Antibody side chains at the surface of a NIPSNAP family protein

The target, a NIPSNAP family protein from Streptomyces sp. TS71-3: MRMITCVVQYVIDPAKIESFERFGHRWMELVDRHGGTHHGYFLPSEGASDRALALFSFPSLAAYEEYRALFGRDPEFIEADRIRDESGCVLRYERTFMRPLLPDRP

The starting antibody Fv: VH: EVKLLESGGGLVKPGGSLKLSCTASGITLSKNFLSWVRQIPEKRLEWVASITVRATTSYPDSVAGRFTISRDNVRNILYLQMSSLRSEDTALYYCARGALLGYWGQGTLVTVSS VL: DIVMTQAAFSNPVTLGTSASISCRSTKSLLYSDDLTLLYWYLQKPGQSPQLLIYQLYNRYSGVPNRFSSSGSGTDFTLRISRVEAEDVGVYYCAQLGFNPDTFGGGTKLEIK

Structure prediction before any mutation:
């Protein structure tokens, strides 16, 4: 079965980077706990101060659907959403699904 | 594939107690959001309990304090302990898997009658 | 509690034509910008409910693309294009997440 990778491109409020980091840490735990593999959050360094990226994968679309179903329902997901929503750290985001092409690794 | 099977229903008098079981194959219940939903014959569906992966439980006011959802992770069984039963609790009781309620059993009938 | 309201019956439809089923909620089901917590289920005669649509727009795995759902924060419609005989049953809308979870009363789809 084909693995899928979810790519989330964020526009963030740079003044609220610490809240975005807390949101990202919580979300990495949730993805790993619920059948996915989180590849990390990538934060501004040089260039635009307001762009961030997150990547995570699921072994199938069905696994992604099970994970997505927890949004708005599972208390830990709701708490993670509150970090984002109460701080206003995320101004907008785009979610794209991609097929990974990864290098061979030992 | 996922299969859910409810059991433990039957006839009980008002004020009585009953414990429903839901056995599962094809999934590990401790890794799933789980619910009990009841259907009054021919009509309404009513949510009665949920338990999260982290074992947080929730209930509507209509059954809070009388019903308890739990699971046995070793035996892979979901339970609904019902007490102080009333005639309005008469229904077909389903267990359902997932936060979408995507998999449902066949249901077990509970009849509360004098 | 959020009350979900449906008419008990749809107008009978001819096979191969389209049908629409309406649902209304007493409060908005919008949880976030892109997430509305509305669900559609079908209960065929003698069967358990089966999920058709989750979170307003998404067809569940295995559901034919002739099923679609649309709506705003409180007014929702399930549309079935090219109705088939196996589509007969009772259609329930539900909101799951604005505790307590609540279901509509169901709308029976009939073929004439």
């Amino acid at each position: 079965m084909r693995m899928i990778t979810c790519v989330v491109q964020y526009v963030i409020d740079p003044a609220k980077i610490e809240s975005f980091e807390r949101f990202g840490h919580r979300w990495m735990e949730l993805v790993d706990r619920h059948g996915g593999t989180h590849h990390g959050y990538f934060l501004p360094s040089e260039g635009a101060s307001d762009r961030a990226l997150a990547l995570f994968s699921f072994p199938s679309l069905a696994a992604y659907e099970e994970y997505r179903a927890l949004f708005g329902r599972d208390p830990e997901f709701i708490e993670a959403d509150r970090i984002r929503d109460e701080s206003g750290c995320v101004l907008r985001y785009e979610r794209t699904f991609m097929r990974p092409l990864l290098p061979d690794r030992p | 594939e996922v299969k859910l099977l409810e059991s433990g229903g039957g006839l009980v008098k008002p004020g009585g107690s009953l414990k429903l079981s839901c056995t599962a194959s094809g999934i590990t219940l401790s890794k799933n959001f789980l619910s009990w939903v009841r259907q009054i014959p021919e009509k309404r569906l009513e949510w009665v309990a949920s338990i999260t992966v982290r074992a947080t439980t929730s209930y509507p006011d209509s059954v809070a304090g009388r019903f308890t959802i739990s699971r046995d992770n070793v035996r892979n069984i979901l339970y609904l302990q019902m007490s102080s039963l009333r005639s309005e609790d008469t229904a077909l009781y389903y267990c359902a898997r997932g936060a979408l309620l995507g998999y449902w059993g066949q249901g077990t009938l509970v009849t509360v009658s004098s | 509690d959020i009350v979900m309201t449906q008419a008990a019956f749809s107008n009978p439809v001819t096979l191969g034509t389209s049908a629409s089923i309406s649902c209304r909620s007493t409060k908005s089901l919008l949880y976030s910008d892109d997430l509305t917590l509305l669900y559609w289920y079908l209960q065929k005669p003698g069967q358990s409910p089966q999920l058709l649509i989750y979170q307003l727009y998404n067809r569940y795995s295995g559901v034919p693309n002739r099923f679609s759902s649309s709506g705003s924060g409180t007014d929702f419609t399930l549309r079935i294009s090219r109705v088939e005989a196996e589509d007969v049953g009772v259609y329930y809308c539900a909101q799951l997440g604005f505790n307590p979870d609540t279901f509509g009363g169901g709308t029976k789809l009939e073929i004439k």

The site centres on the target's Phe71–Asp74 loop and its flanking helices, where charged side chains surround nonpolar ones such as Ala69 and Leu70. HC and LC mark the antibody's heavy and light chains, each numbered sequentially; unmarked residues belong to the target. Every structure and binding effect here comes from calculation, not experiment. Each variant is compared with the parent, the best design so far.

Problem: What do HC Arg54→Gly and LC Asn99→Tyr do together?

Solution: The pair is predicted to be tolerated, with no gain, so the parent stays. HC Arg54 lies against Glu76 but near the like-charged Arg33, and glycine may shed attraction and repulsion alike. Neither residue at LC 99 holds a steady contact.

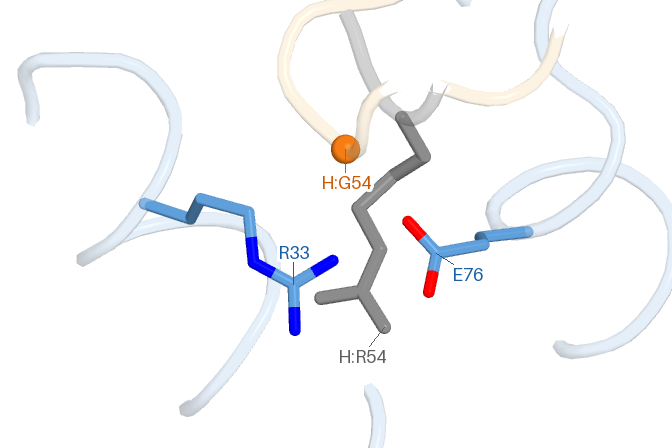
HC Arg54→Gly near Arg33 and Glu76, with the old side chain gray, the new one orange and target residues blue. The close-ups each come from a single predicted structure, whose polar contacts are dashed; only those that persist from model to model count as bonds in the text.

Problem: How does HC Ala99→Val fare?

Solution: Computed binding falls steeply. Alanine sits against Ala69 and Leu70, its backbone hydrogen-bonded to Arg73. The variant cannot be placed reliably on the target, perhaps because a branched side chain is too bulky here.

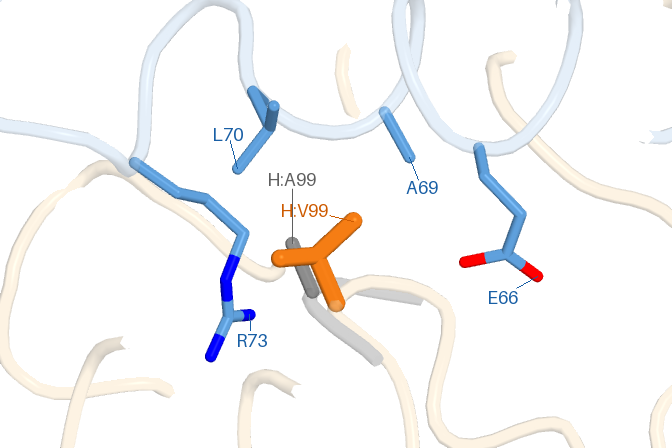
HC Ala99→Val with Glu66, Ala69, Leu70 and Arg73.

Problem: What follows from HC Ser50→Trp?

Solution: It is predicted to be advantageous, and the variant becomes the parent. Serine only grazes Arg73, whereas tryptophan reaches Pro75. A flat aromatic face suits a proline ring, which probably explains the gain.

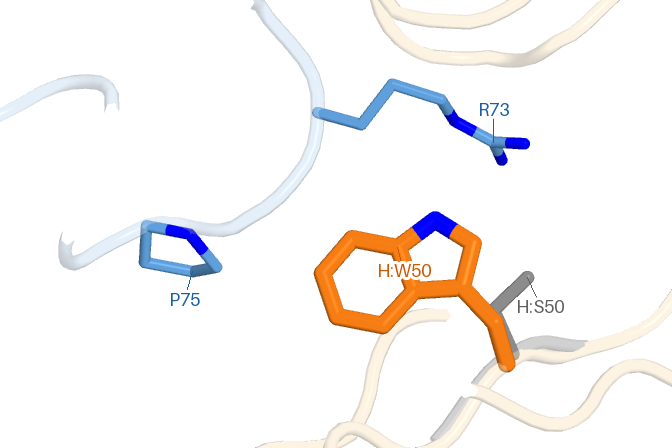
HC Ser50→Trp with Arg73 and Pro75.

Problem: What is the effect of LC Tyr31→Asn?

Solution: Computed binding goes down. Tyrosine rests against Gly72 and Asp81 and hydrogen-bonds to the latter; the shorter asparagine just brushes Gly72. LC Leu37 also leaves Gly72, and LC Asp33 now lies near the like-charged Asp81.

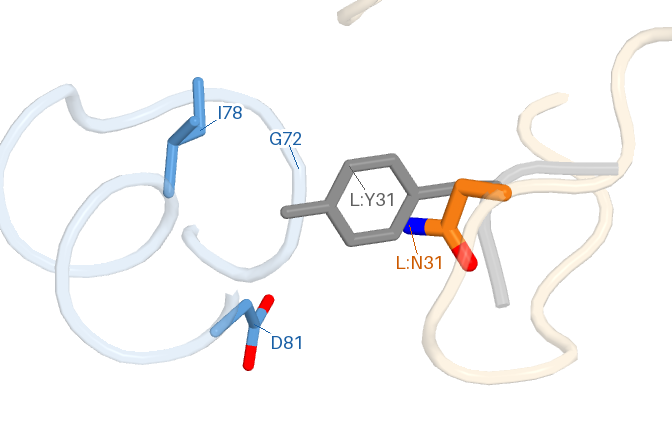
LC Tyr31→Asn with Gly72, Ile78 and Asp81.

Problem: How does LC Leu96→Ala compare with the parent?

Solution: It is predicted to be damaging. Both residues touch Arg73, so the contacts alone do not explain this, though alanine presumably covers less of the long arginine side chain.

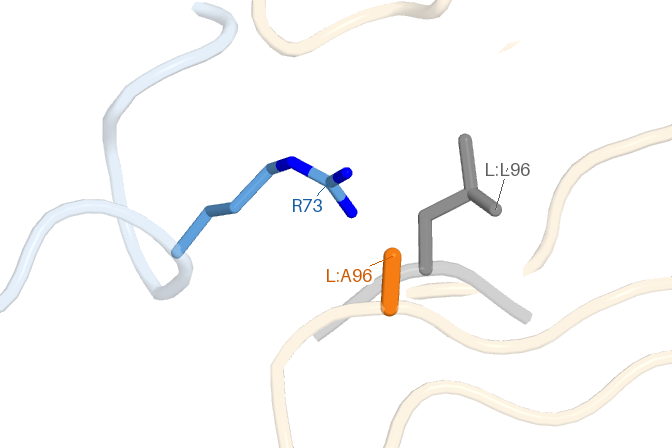
LC Leu96→Ala beside Arg73.

Problem: What happens with HC Gly98→Leu and LC Tyr31→His?

Solution: Computed binding drops sharply, and no dependable model of the complex emerges. Histidine displaces the tyrosine that bonds to Asp81. HC Gly98 has no steady contact, but leucine could distort its CDR-H3 loop. The blame cannot be apportioned.

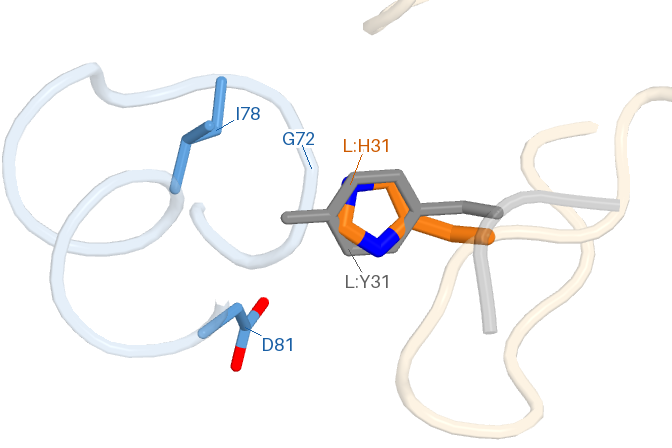
LC Tyr31→His, laid onto the parent's pose, with Gly72, Ile78 and Asp81.

Problem: What comes of LC Tyr31→Pro with LC Asp101→Asn?

Solution: The combination is predicted to be damaging. Proline loses hold of Gly72 and Asp81, while asparagine reduces a salt bridge with Arg73 to a neutral hydrogen bond. Either could matter, and a new bond from the LC Leu96 backbone to Arg73 evidently does not compensate.

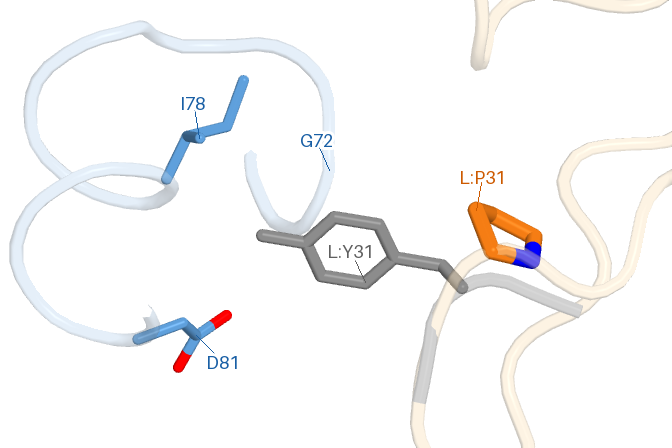
LC Tyr31→Pro with Gly72, Ile78 and Asp81.

Problem: How does the design respond to LC Tyr31→Ser?

Solution: Computed binding declines. Serine keeps a hydroxyl but seems too short to deliver it to Asp81. LC Leu37 loses Gly72 and LC Gln55 loses its bond to the Arg68 backbone, although CDR-H3 gains contact with Glu66.

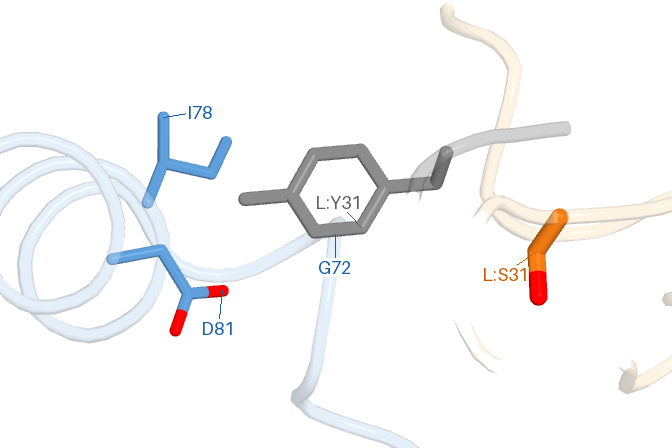
LC Tyr31→Ser with Gly72, Ile78 and Asp81.

Problem: What does LC Tyr60→Asn do?

Solution: It is predicted to be tolerated, with no benefit, and the parent stays. Neither side chain steadily meets the target. The hydrogen bond from LC Tyr54 to Glu65 disappears, suggesting that it contributes little.

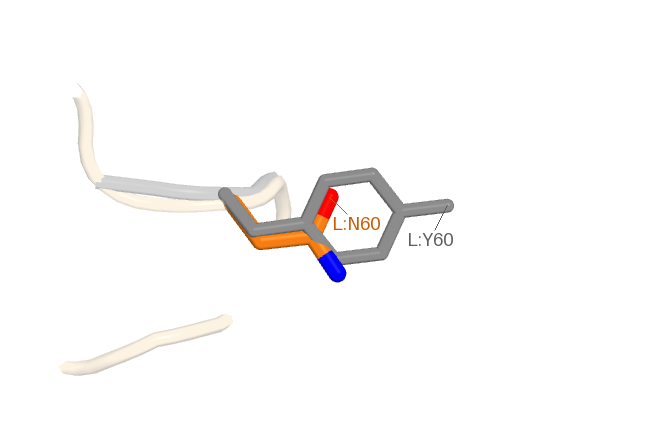
LC Tyr60→Asn, with the parent laid onto the new pose and no target residue near enough to draw.

Problem: What is the result of HC Arg54→Thr?

Solution: Computed binding hardly moves, so the parent is retained. Threonine still touches Arg33 but gives up both the salt bridge with Glu76 and the like-charge pairing with Arg33. As with glycine, these effects may cancel.

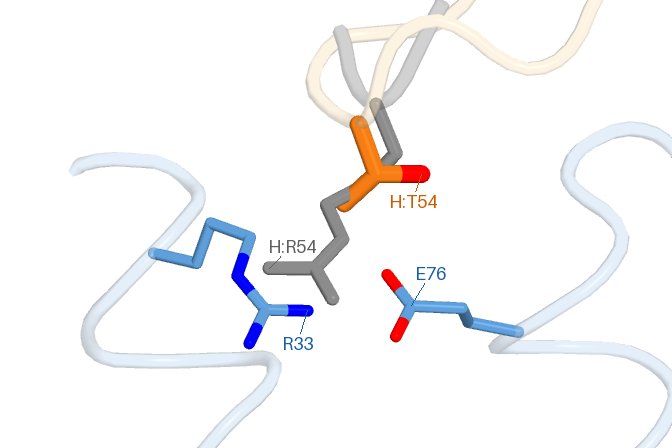
HC Arg54→Thr with Arg33 and Glu76.

Problem: Where does LC Tyr31→Asp leave the design?

Solution: Computed binding goes down. Aspartate abandons Gly72 and Asp81 for a salt bridge with Arg68. LC Leu35, Leu37 and Gln55 lose their contacts too, which apparently outweighs the bridge and some new HC contacts.

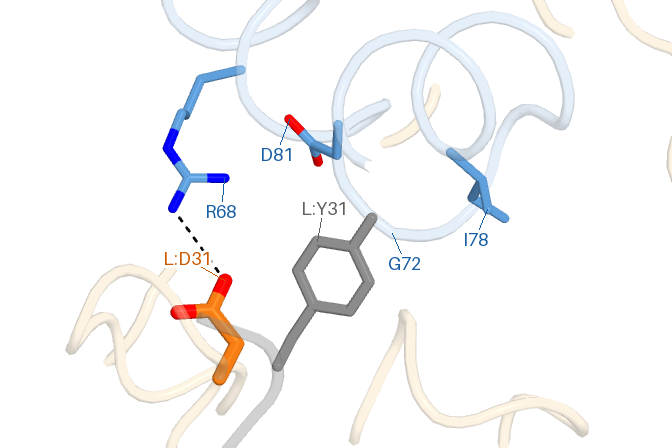
LC Tyr31→Asp with Arg68, Gly72, Ile78 and Asp81.

Problem: What about HC Leu100→Met?

Solution: Computed binding goes up, making this the new parent. Leucine meets only Ala69; methionine also lies along Glu65 and Glu66. Its longer, flexible chain probably fits against the nonpolar stems of these glutamates.

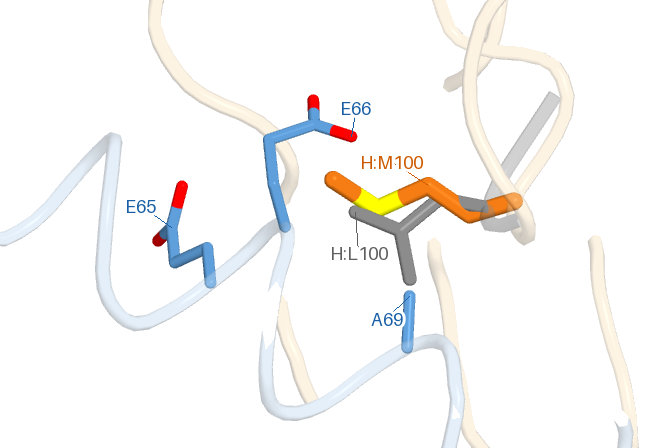
HC Leu100→Met with Glu65, Glu66 and Ala69.

Problem: How does LC Tyr31→Leu turn out?

Solution: This replacement is predicted to be severely damaging. Leucine merely skims Phe71 and Gly72 and cannot hydrogen-bond to Asp81. Nonpolar bulk seems no substitute for a ring tipped with a hydroxyl.

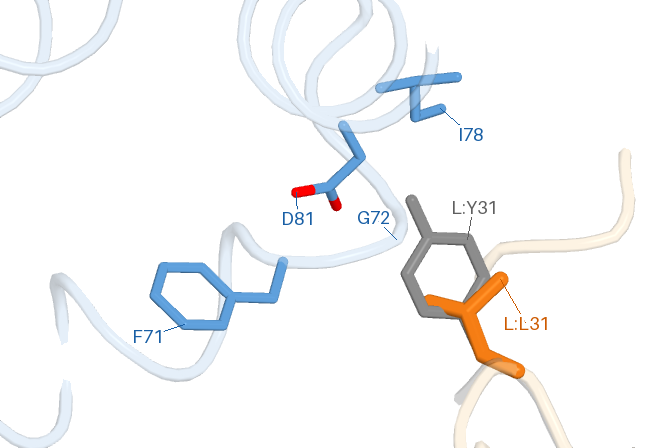
LC Tyr31→Leu with Phe71, Gly72, Ile78 and Asp81.

Problem: What do HC Trp50→Ser and LC Phe98→Tyr produce?

Solution: Computed binding weakens. Serine forfeits the Pro75 contact, while neither residue at LC 98 steadily engages the target. The reversion is the likelier cause, since HC Ser50→Trp helps on its own.

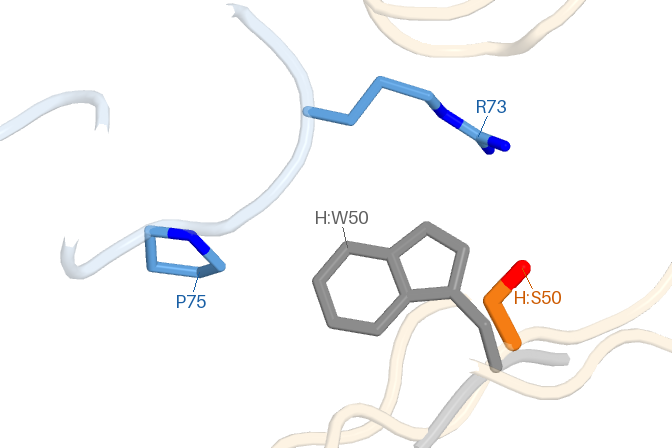
HC Trp50→Ser with Arg73 and Pro75.

Problem: What happens when LC Asp33→Trp joins LC Tyr54→Trp?

Solution: Together they are predicted to be advantageous, and both enter the parent. LC Asp33 has no steady partner, but tryptophan there settles against Arg84, Val90, Arg92 and Tyr93 and hydrogen-bonds to Asp85. At LC 54, a framework position, tryptophan trades the Glu65 hydrogen bond for broader contact with Glu65, Arg68 and Ala69. Both plausibly bury more surface, but neither is tested alone.

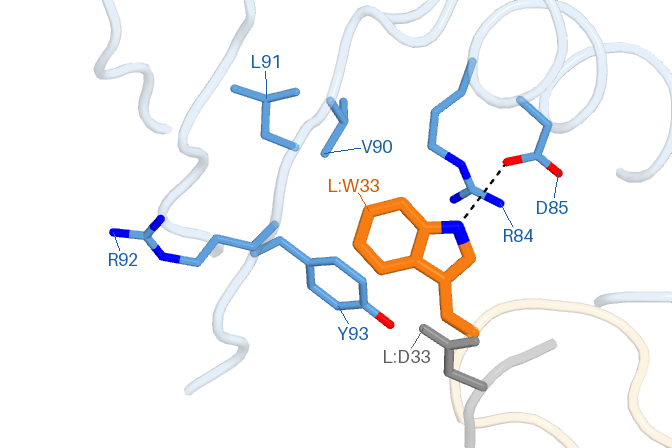
LC Asp33→Trp with Arg84, Asp85, Val90, Leu91, Arg92 and Tyr93.

Problem: How do LC Tyr31→His and LC Gln55→Trp fare together?

Solution: The pair is predicted to be highly damaging. Histidine loses Ile78 and Asp81. The new tryptophan meets Arg68, Ala69 and Phe71 but lacks glutamine's bond to the Arg68 backbone. LC Trp33 loses its Asp85 bond, and LC Leu35 and Leu37 leave the target loop. Either replacement could be responsible.

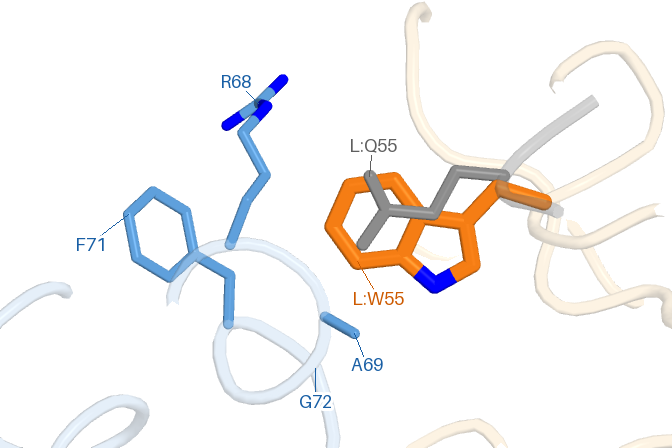
LC Gln55→Trp with Arg68, Ala69, Phe71 and Gly72.

The best design carries HC Ser50→Trp, HC Leu100→Met, LC Asp33→Trp and LC Tyr54→Trp. Its predicted binding far exceeds that of the start, and its interface is modelled with confidence.

Its sequence: VH: EVKLLESGGGLVKPGGSLKLSCTASGITLSKNFLSWVRQIPEKRLEWVAWITVRATTSYPDSVAGRFTISRDNVRNILYLQMSSLRSEDTALYYCARGAMLGYWGQGTLVTVSS VL: DIVMTQAAFSNPVTLGTSASISCRSTKSLLYSWDLTLLYWYLQKPGQSPQLLIWQLYNRYSGVPNRFSSSGSGTDFTLRISRVEAEDVGVYYCAQLGFNPDTFGGGTKLEIK

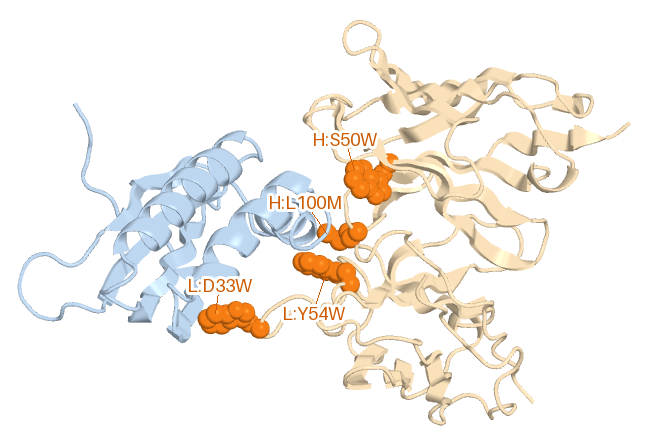
The final complex, with the target pale blue, the antibody pale orange and the side chains that differ from the start as orange spheres.

The predictions favor a firm grip on the target's central loop. LC 31 needs tyrosine, spanning Gly72, Ile78 and Asp81: every variant that replaces it does worse. Arg73 appears to want leucine at LC 96, the backbone of a small residue at HC 99, and probably an acidic partner at LC 101. HC Phe33 against Leu70 and Arg73, and the salt bridge from HC Arg97 to Glu66, persist but are untested.

Around this core, the predictions favor larger side chains: tryptophan at HC 50 against Pro75, methionine at HC 100 along the Glu65–Ala69 helix, and the tryptophans at LC 33 and 54 as a pair. HC 54 and LC 60 appear permissive. The changes to avoid are adding bulk at HC 99, trimming LC 96 or HC 50, and replacing LC Tyr31, even with a residue that finds a new salt bridge.